Editing a nanobody against bacterial ribosomal protein uL24

The target is large ribosomal subunit protein uL24: MGERIRKNDSVVVRSGKDKGKEGKVIMIMANNTAIVEGINISTKHVKASTGAKQTGIVQQEAPIHLSNLIFKDPDSGKAGRVKMQSLKDGSYSRVVKDSTVNRK

The starting nanobody, numbered sequentially along its chain: QVQLVESGGGLVQAGASLRLSCAASGSIDDVYIQSMGWYRQAPGKQRELVAAIDSRGTTTNYADSVKGRFTISRDRAKNMVYLQMNSLKPEDTAVYYCNFGYYTEDGKSESWGQGTQVTVSS

Co-folded model of the target and the binder:
């Protein structure tokens, strides 16, 4: 659907440990999850020898389901439900449906 | 698939320096690289972590045995990862492997290089 969150969108996390945080969508995955920059960060121990645990720790974005993300319109700065706005050339753009306040 | 090729190994005297390079190629544009690291394996020993860096370069980790002597770095534009090895010791003799951890559209994956030999003589 043209209203779906896409690569390079700005999004806001709807719920969970990162609720309210914003990030750029880096990758959309086949299972309806996304990698979002700076979101759902987990500590990953890099592969080490079994006996002498040498803790190599990196921070990695883990996938987050698209249902937990809210589109943020880059032009208005508003986050919310997406609607399609028709353009002059017959194409569509995504805007936030409830843009009741377009403060300057 | 991301392919990794290491280079820069060789035979050196104790106290010398070497710089290892890891070049990533293949389906680079189809993945998101989240972690990069150098591992080493000496004959008869298990592979061990030497150094790791995240994709943004904000977090680095080093084995205690190499802290202060080795530095991991990356060149994002060239898809390169480096290991600067200073003050080399005979104990650093090993095959050094590069590892990238990344996501594809289908999930988490990783790639390993074929390794480059570093030999430090006393």
């Amino acid at each position: 659907m043209g209203e779906r969150i896409r690569k390079n969108d700005s999004v806001v996390v709807r719920s969970g440990k990162d609720k309210g945080k914003e990030g750029k969508v880096i990758m959309i995955m086949a299972n309806n999850t996304a990698i979002v920059e700076g979101i759902n960060i987990s500590t990953k121990h890099v592969k080490a020898s079994t006996g002498a645990k040498q803790t190599g720790i990196v921070q990695q974005e883990a996938p987050i389901h698209l249902s937990n993300l809210i589109f943020k319109d880059p032009d208005s700065g508003k986050a919310g439900r997406v609607k399609m706005q028709s353009l002059k050339d017959g194409s569509y753009s995504r805007v936030v449906k409830d843009s009741t306040v377009n403060r300057k | 698939q991301v392919q990794l090729v290491e280079s820069g190994g060789g035979l050196v005297q104790a106290g010398a320096s070497l710089r290892l390079s890891c070049a990533a190629s293949g389906s680079i544009d189809d993945v998101y690289i989240q972690s990069m690291g150098w591992y080493r394996q000496a004959p008869g020993k298990q592979r061990e972590l030497v150094a790791a860096i995240d994709s943004r370069g904000t977090t680095t980790n080093y084995a205690d045995s190499v802290k202060g002597r080795f530095t991991i770095s990356r060149d994002r534009a060239k898809n390169m990862v480096y290991l600067q090895m200073n003050s080399l010791k005979p104990e650093d003799t090993a095959v050094y492997y590069c590892n990238f951890g990344y996501y594809t559209e289908d999930g988490k994956s990783e790639s390993w290089g074929q390794g480059t030999q570093v030999t430090v003589s006393s």

Every structure and outcome here is a computed prediction, and nothing has been measured in an assay.

Should Y32I+N61D+E105D go into affinity maturation? The binder's Y32, in CDR1, rests against target I26, M27 and I35. Its N61, in CDR2, hydrogen-bonds to target I57's backbone, and E105, in CDR3, pairs backbones with target A30. No, predicted binding falls sharply. No reliable pose emerges, so the damage can't be traced to one edit.

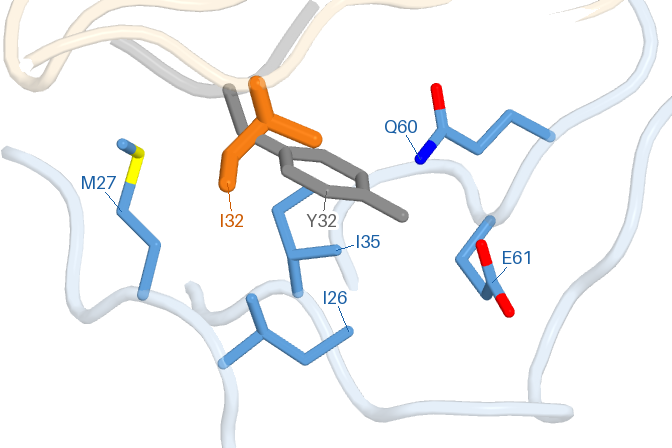
Y32I beside target I26, M27 and I35, with the old side chain gray, the new one orange and the target blue. In every panel, a dashed line is a polar contact in that particular model; the text follows the consensus of the predictions, so the two can differ.

Does Y32I+S35I+Y103M reduce predicted affinity? Alongside Y32, this changes CDR1's S35, which grazes target V58 and Q60, and CDR3's Y103, which lies against target M29, I35 and P63. Yes, affinity seems to decrease. Both tyrosine replacements keep their partners, and the binder's I35 reaches target V46 and V58. Perhaps aliphatic chains cover the hydrophobic patch less well than broad rings.

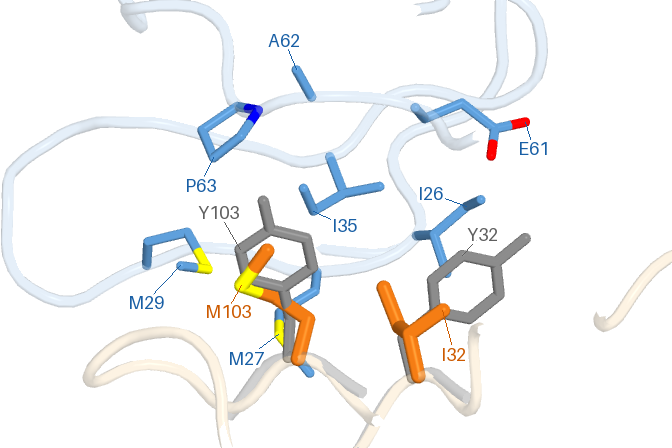
Y103M and Y32I near target I26, M27, M29, I35 and P63.

Does Y32S+I53V+Y103R hurt modelled binding? It replaces the same tyrosines and CDR2's I53, which brushes target V58. Yes, severely, and no dependable pose remains. A small polar residue and a charged one probably make poor partners for that greasy patch.

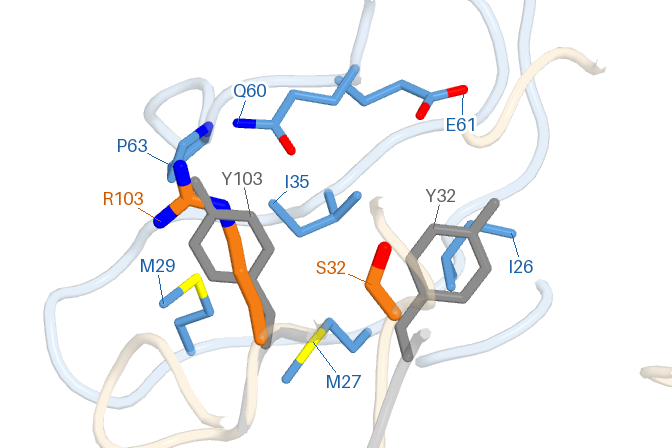
Y103R and Y32S near target I26, M29, I35 and P63.

Is G107S worth taking into maturation? This CDR3 glycine only skims target M29. It's optional, as predicted binding seems unaffected. Serine makes the same faint contact, suggesting a peripheral position. The template, the best design so far, remains the starting sequence.

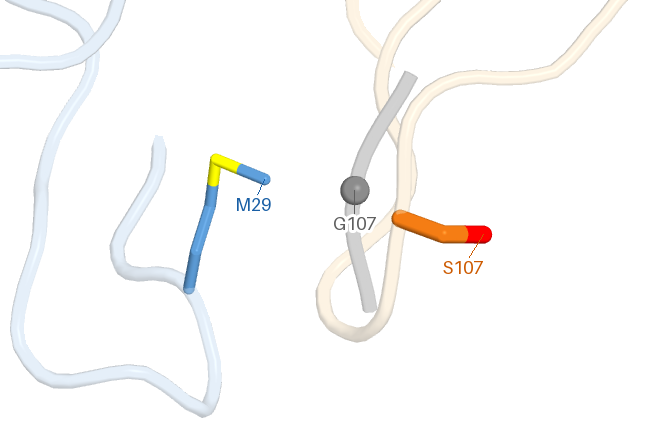
G107S beside target M29.

Does S35I alone lower predicted affinity? The serine sits at the edge of target V58 and Q60. No, affinity seems steady. Isoleucine meets target V46 and V58 without evident benefit and isn't kept. That points to the tyrosine edits as the likely cause of the Y32I+S35I+Y103M loss.

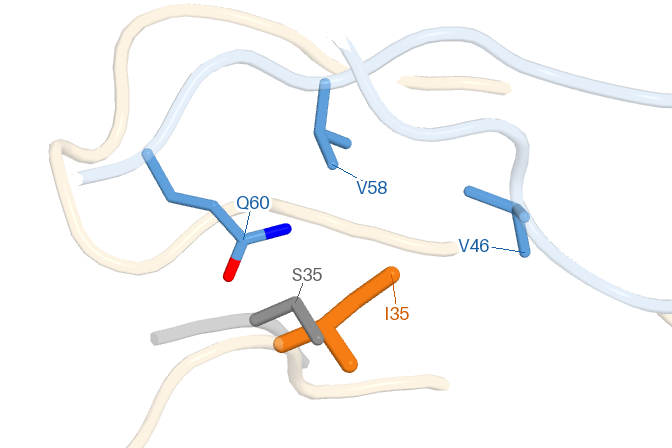
S35I among target V46, V58 and Q60.

Does E105Y harm modelled binding? The glutamate holds target A30 only through its backbone. No, it helps, and this candidate becomes the template. Tyrosine keeps the backbone bond and lays its ring against target M29 and A30, probably covering nonpolar surface that suits a carboxylate poorly. The binder's Y32 also gains contact with target E61, and its D54 with target V58.

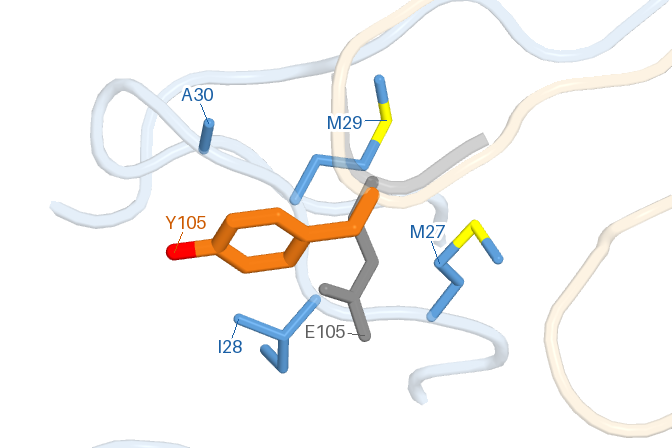
E105Y beside target M29 and A30.

Should D54N+T59S+D106S go forward? In CDR2, D54 and T59 both touch target V58, and D54 hydrogen-bonds to target Q59's backbone. CDR3's D106 grazes target A30. They're optional, with predicted binding about level, and the template stays. N54 keeps the backbone bond and S59 adds one, but the binder's Y32 and S55 lose contacts with target E61. Gains and losses may cancel.

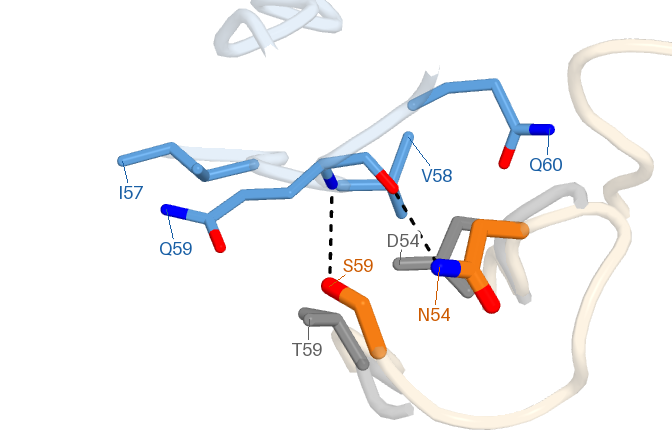
D54N and T59S along target V58 and Q59.

Does Q34L weaken predicted affinity? This CDR1 glutamine leans on target Q60 and hydrogen-bonds to target E61's backbone. No, affinity seems unchanged, and the edit is set aside. Leucine keeps the Q60 contact but drops the bond, which therefore looks dispensable.

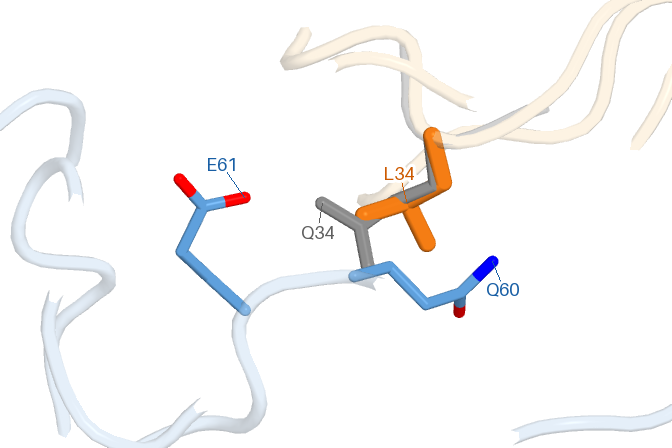
Q34L beside target Q60 and E61.

Does Y102F hurt modelled binding? This CDR3 tyrosine has no lasting contact with the target. No, binding is essentially unchanged. Phenylalanine has none either, so the hydroxyl probably does little for the interface. The template keeps Y102.

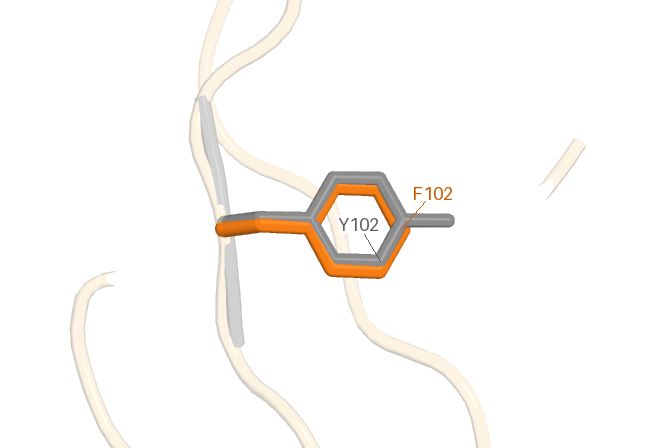
Y102F, with no target residue close enough to draw.

Does S35N belong in the maturation round? In the current template, the serine makes no steady target contact. It's optional, since predicted binding holds level. Asparagine reaches toward target K44, V58 and Q60, apparently too loosely to matter, and the template is unchanged.

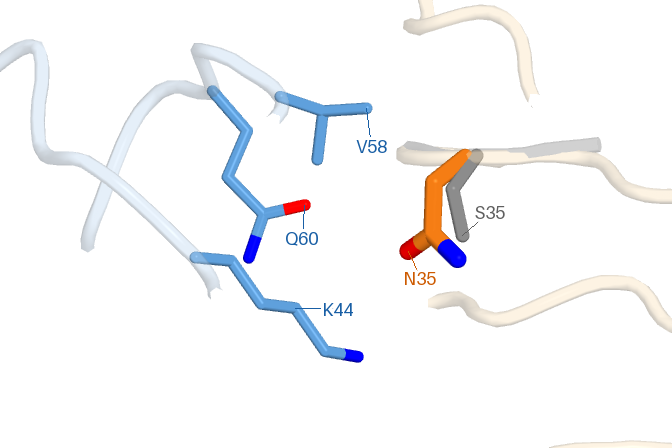
S35N near target K44, V58 and Q60.

Does Y32D reduce predicted affinity? The tyrosine now covers target I26, M27 and I35 and hydrogen-bonds to target E61. Yes, affinity seems to plummet, and no trustworthy pose is found. Aspartate likely strips the cover from the hydrophobic patch while placing a negative charge near E61. As a lone edit, it shows how sensitive position 32 is.

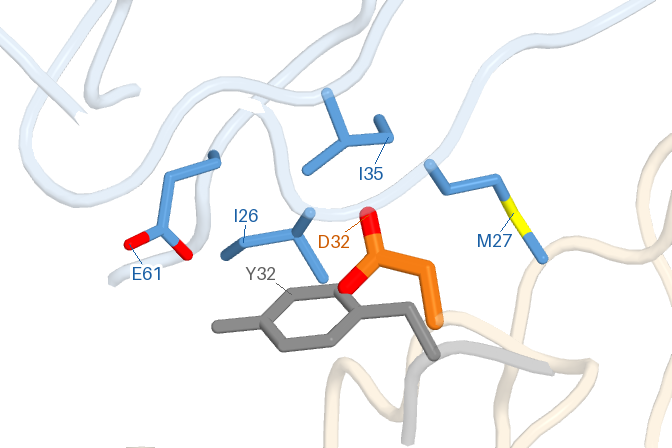
Y32D laid onto the template's pose, near target I26, M27, I35 and E61.

Does V31W+D54L+Y103V damage modelled binding? CDR1's V31 brushes target M27, D54 bonds to target Q59's backbone, and Y103 covers target M29, I35 and P63. Yes, badly, with no reliable pose to inspect. Added bulk at 31, a lost polar side chain at 54 and a missing ring at 103 could each contribute.

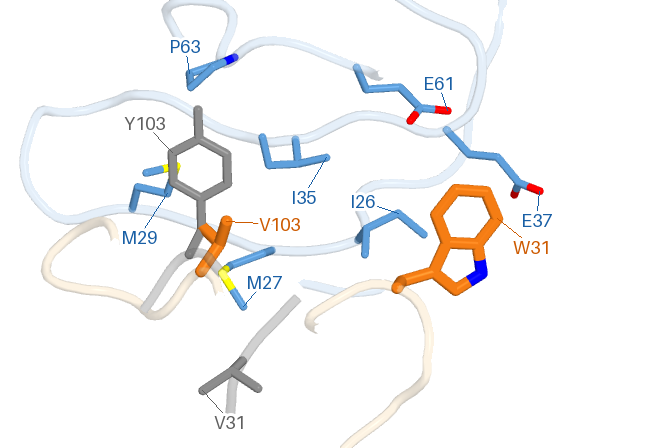
Y103V and V31W near target M27, M29, I35 and P63.

Should Y32F+S55A+G107A go into maturation? Y32 and CDR2's S55 both hydrogen-bond to target E61, while G107 skims target M29. No, they seem to undermine predicted binding. F32 keeps target I26 and I35 but loses M27 and E61, and neither alanine makes steady contact. Removing both hydroxyls that engage E61 is a plausible cause, though neither edit is isolated.

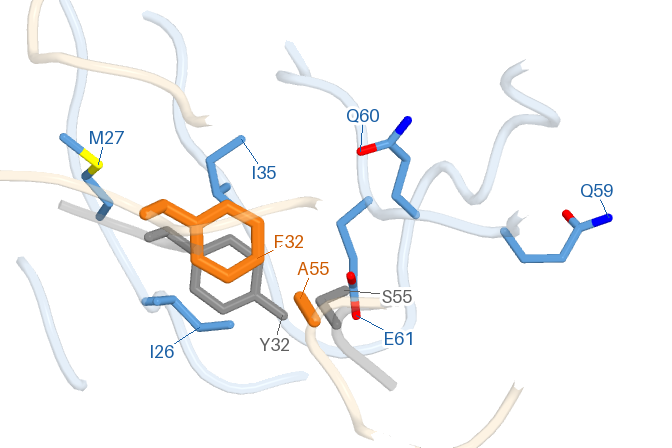
Y32F and S55A near target I26, I35 and E61.

Does Q34P+Y103R+K108E lower predicted affinity? Q34 touches target Q60 and E61, Y103 sits on the hydrophobic patch, and CDR3's K108 lies near the like-charged target K44. Yes, affinity seems to drop. P34 keeps only Q60, R103 loses target I35, and E108 hardly reaches K44. Any relief of charge repulsion is probably outweighed by the lost ring or proline's backbone constraint.

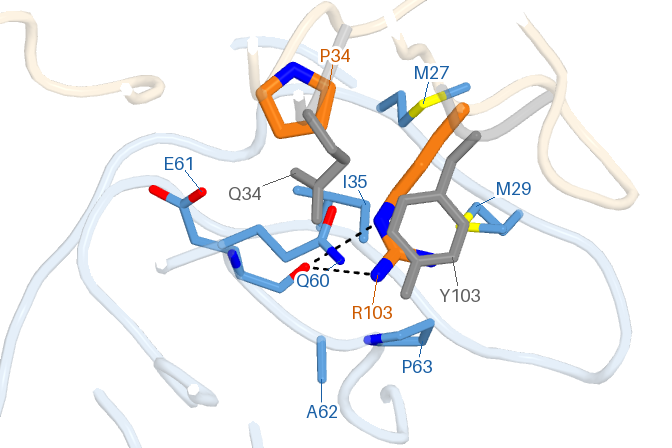
Y103R and Q34P near target M29, I35, Q60 and P63.

Does Q34A+S35N+D54N hurt modelled binding? Q34 contacts target Q60 and E61, S35 has no steady partner, and D54 lies along target V58 and Q59. No, it helps, and all three edits join E105Y in the template. A34 still touches Q60, N35 hydrogen-bonds to Q60 and meets target K44, and N54 keeps the Q59 backbone bond. The binder's T59 and Y103 gain bonds to the backbones of target Q59 and E61, respectively, though S55 loses its E61 bond. Since S35N alone changed little, and D54N was part of a neutral set, the edits may cooperate, perhaps with alanine making room for N35.

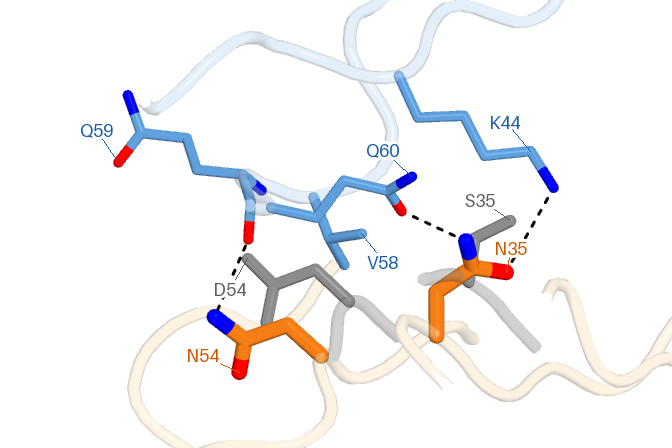
D54N and S35N beside target K44, V58, Q59 and Q60.

Should Y32F+Y103T+Y105F move ahead? Besides covering the hydrophobic patch, Y32 hydrogen-bonds to target E61, and Y103 to target Q60 and E61's backbone. Y105 lies on target M29 and A30. No, predicted binding suffers greatly. F105 preserves its contacts, but F32 and T103 lose those hydrogen bonds, and T103 no longer reaches target P63. Positions 32 and 103 are the likelier culprits.

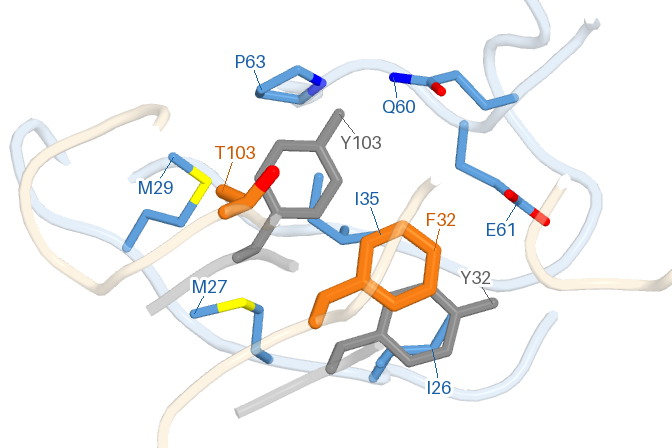
Y103T and Y32F near target I35, Q60, E61 and P63.

Does A34F+R56L+Y105P reduce predicted affinity? A34 touches target Q60, CDR2's R56 grazes target E37, G38 and E61, and Y105 covers target M29 and A30. Yes, affinity seems to decrease. F34 stays on Q60 and L56 meets E61. P105 keeps the A30 backbone bond but trades M29 for target M27. The binder's N35 and T59 lose their bonds to target Q60 and Q59, so both the missing ring and a disturbed polar network may matter.

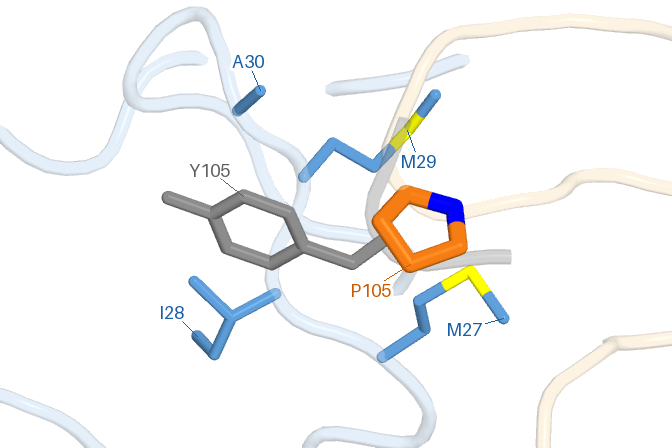
Y105P beside target M27, M29 and A30.

The best design overall carries Q34A+S35N+D54N+E105Y. It is predicted to bind far better than the start, with a moderately confident interface: QVQLVESGGGLVQAGASLRLSCAASGSIDDVYIANMGWYRQAPGKQRELVAAINSRGTTTNYADSVKGRFTISRDRAKNMVYLQMNSLKPEDTAVYYCNFGYYTYDGKSESWGQGTQVTVSS

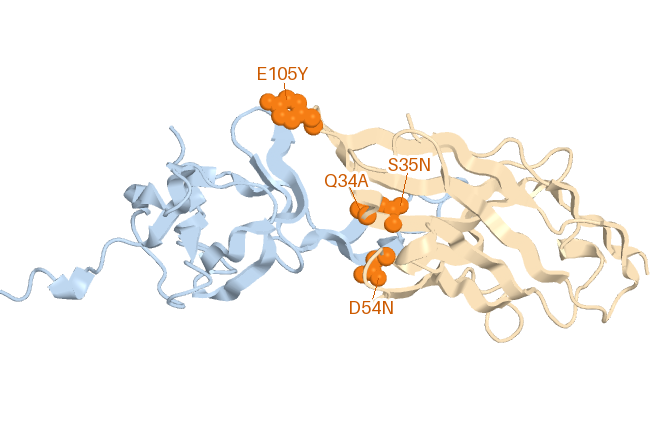
The final complex, with the target pale blue, the binder pale orange and the changed side chains as orange spheres.

The predictions favor aromatic cover for uL24's hydrophobic strand surface. The binder's Y32 lies over target I26 and I35, Y103 over M29, I35 and P63, and Y105 over M29 and A30, with its backbone bonded to A30. Tyrosine seems especially suited to 32 and 103, where it also hydrogen-bonds to target E61 or Q60.

Along the target strand from G56 to E61, the predictions favor neutral polar side chains. The binder's N35 bonds to Q60, N54 and T59 to Q59's backbone, and N61 to the backbones of G56 and I57. Alanine at 34 is favored in company with N35 and N54.

Avoid aspartate at 32, and be wary of replacing Y32 or Y103 at all: every candidate that did so fared worse, though mostly alongside other edits. Extra hydrophobic bulk at 35 and conservative edits at 102 and 107 bring no predicted gain.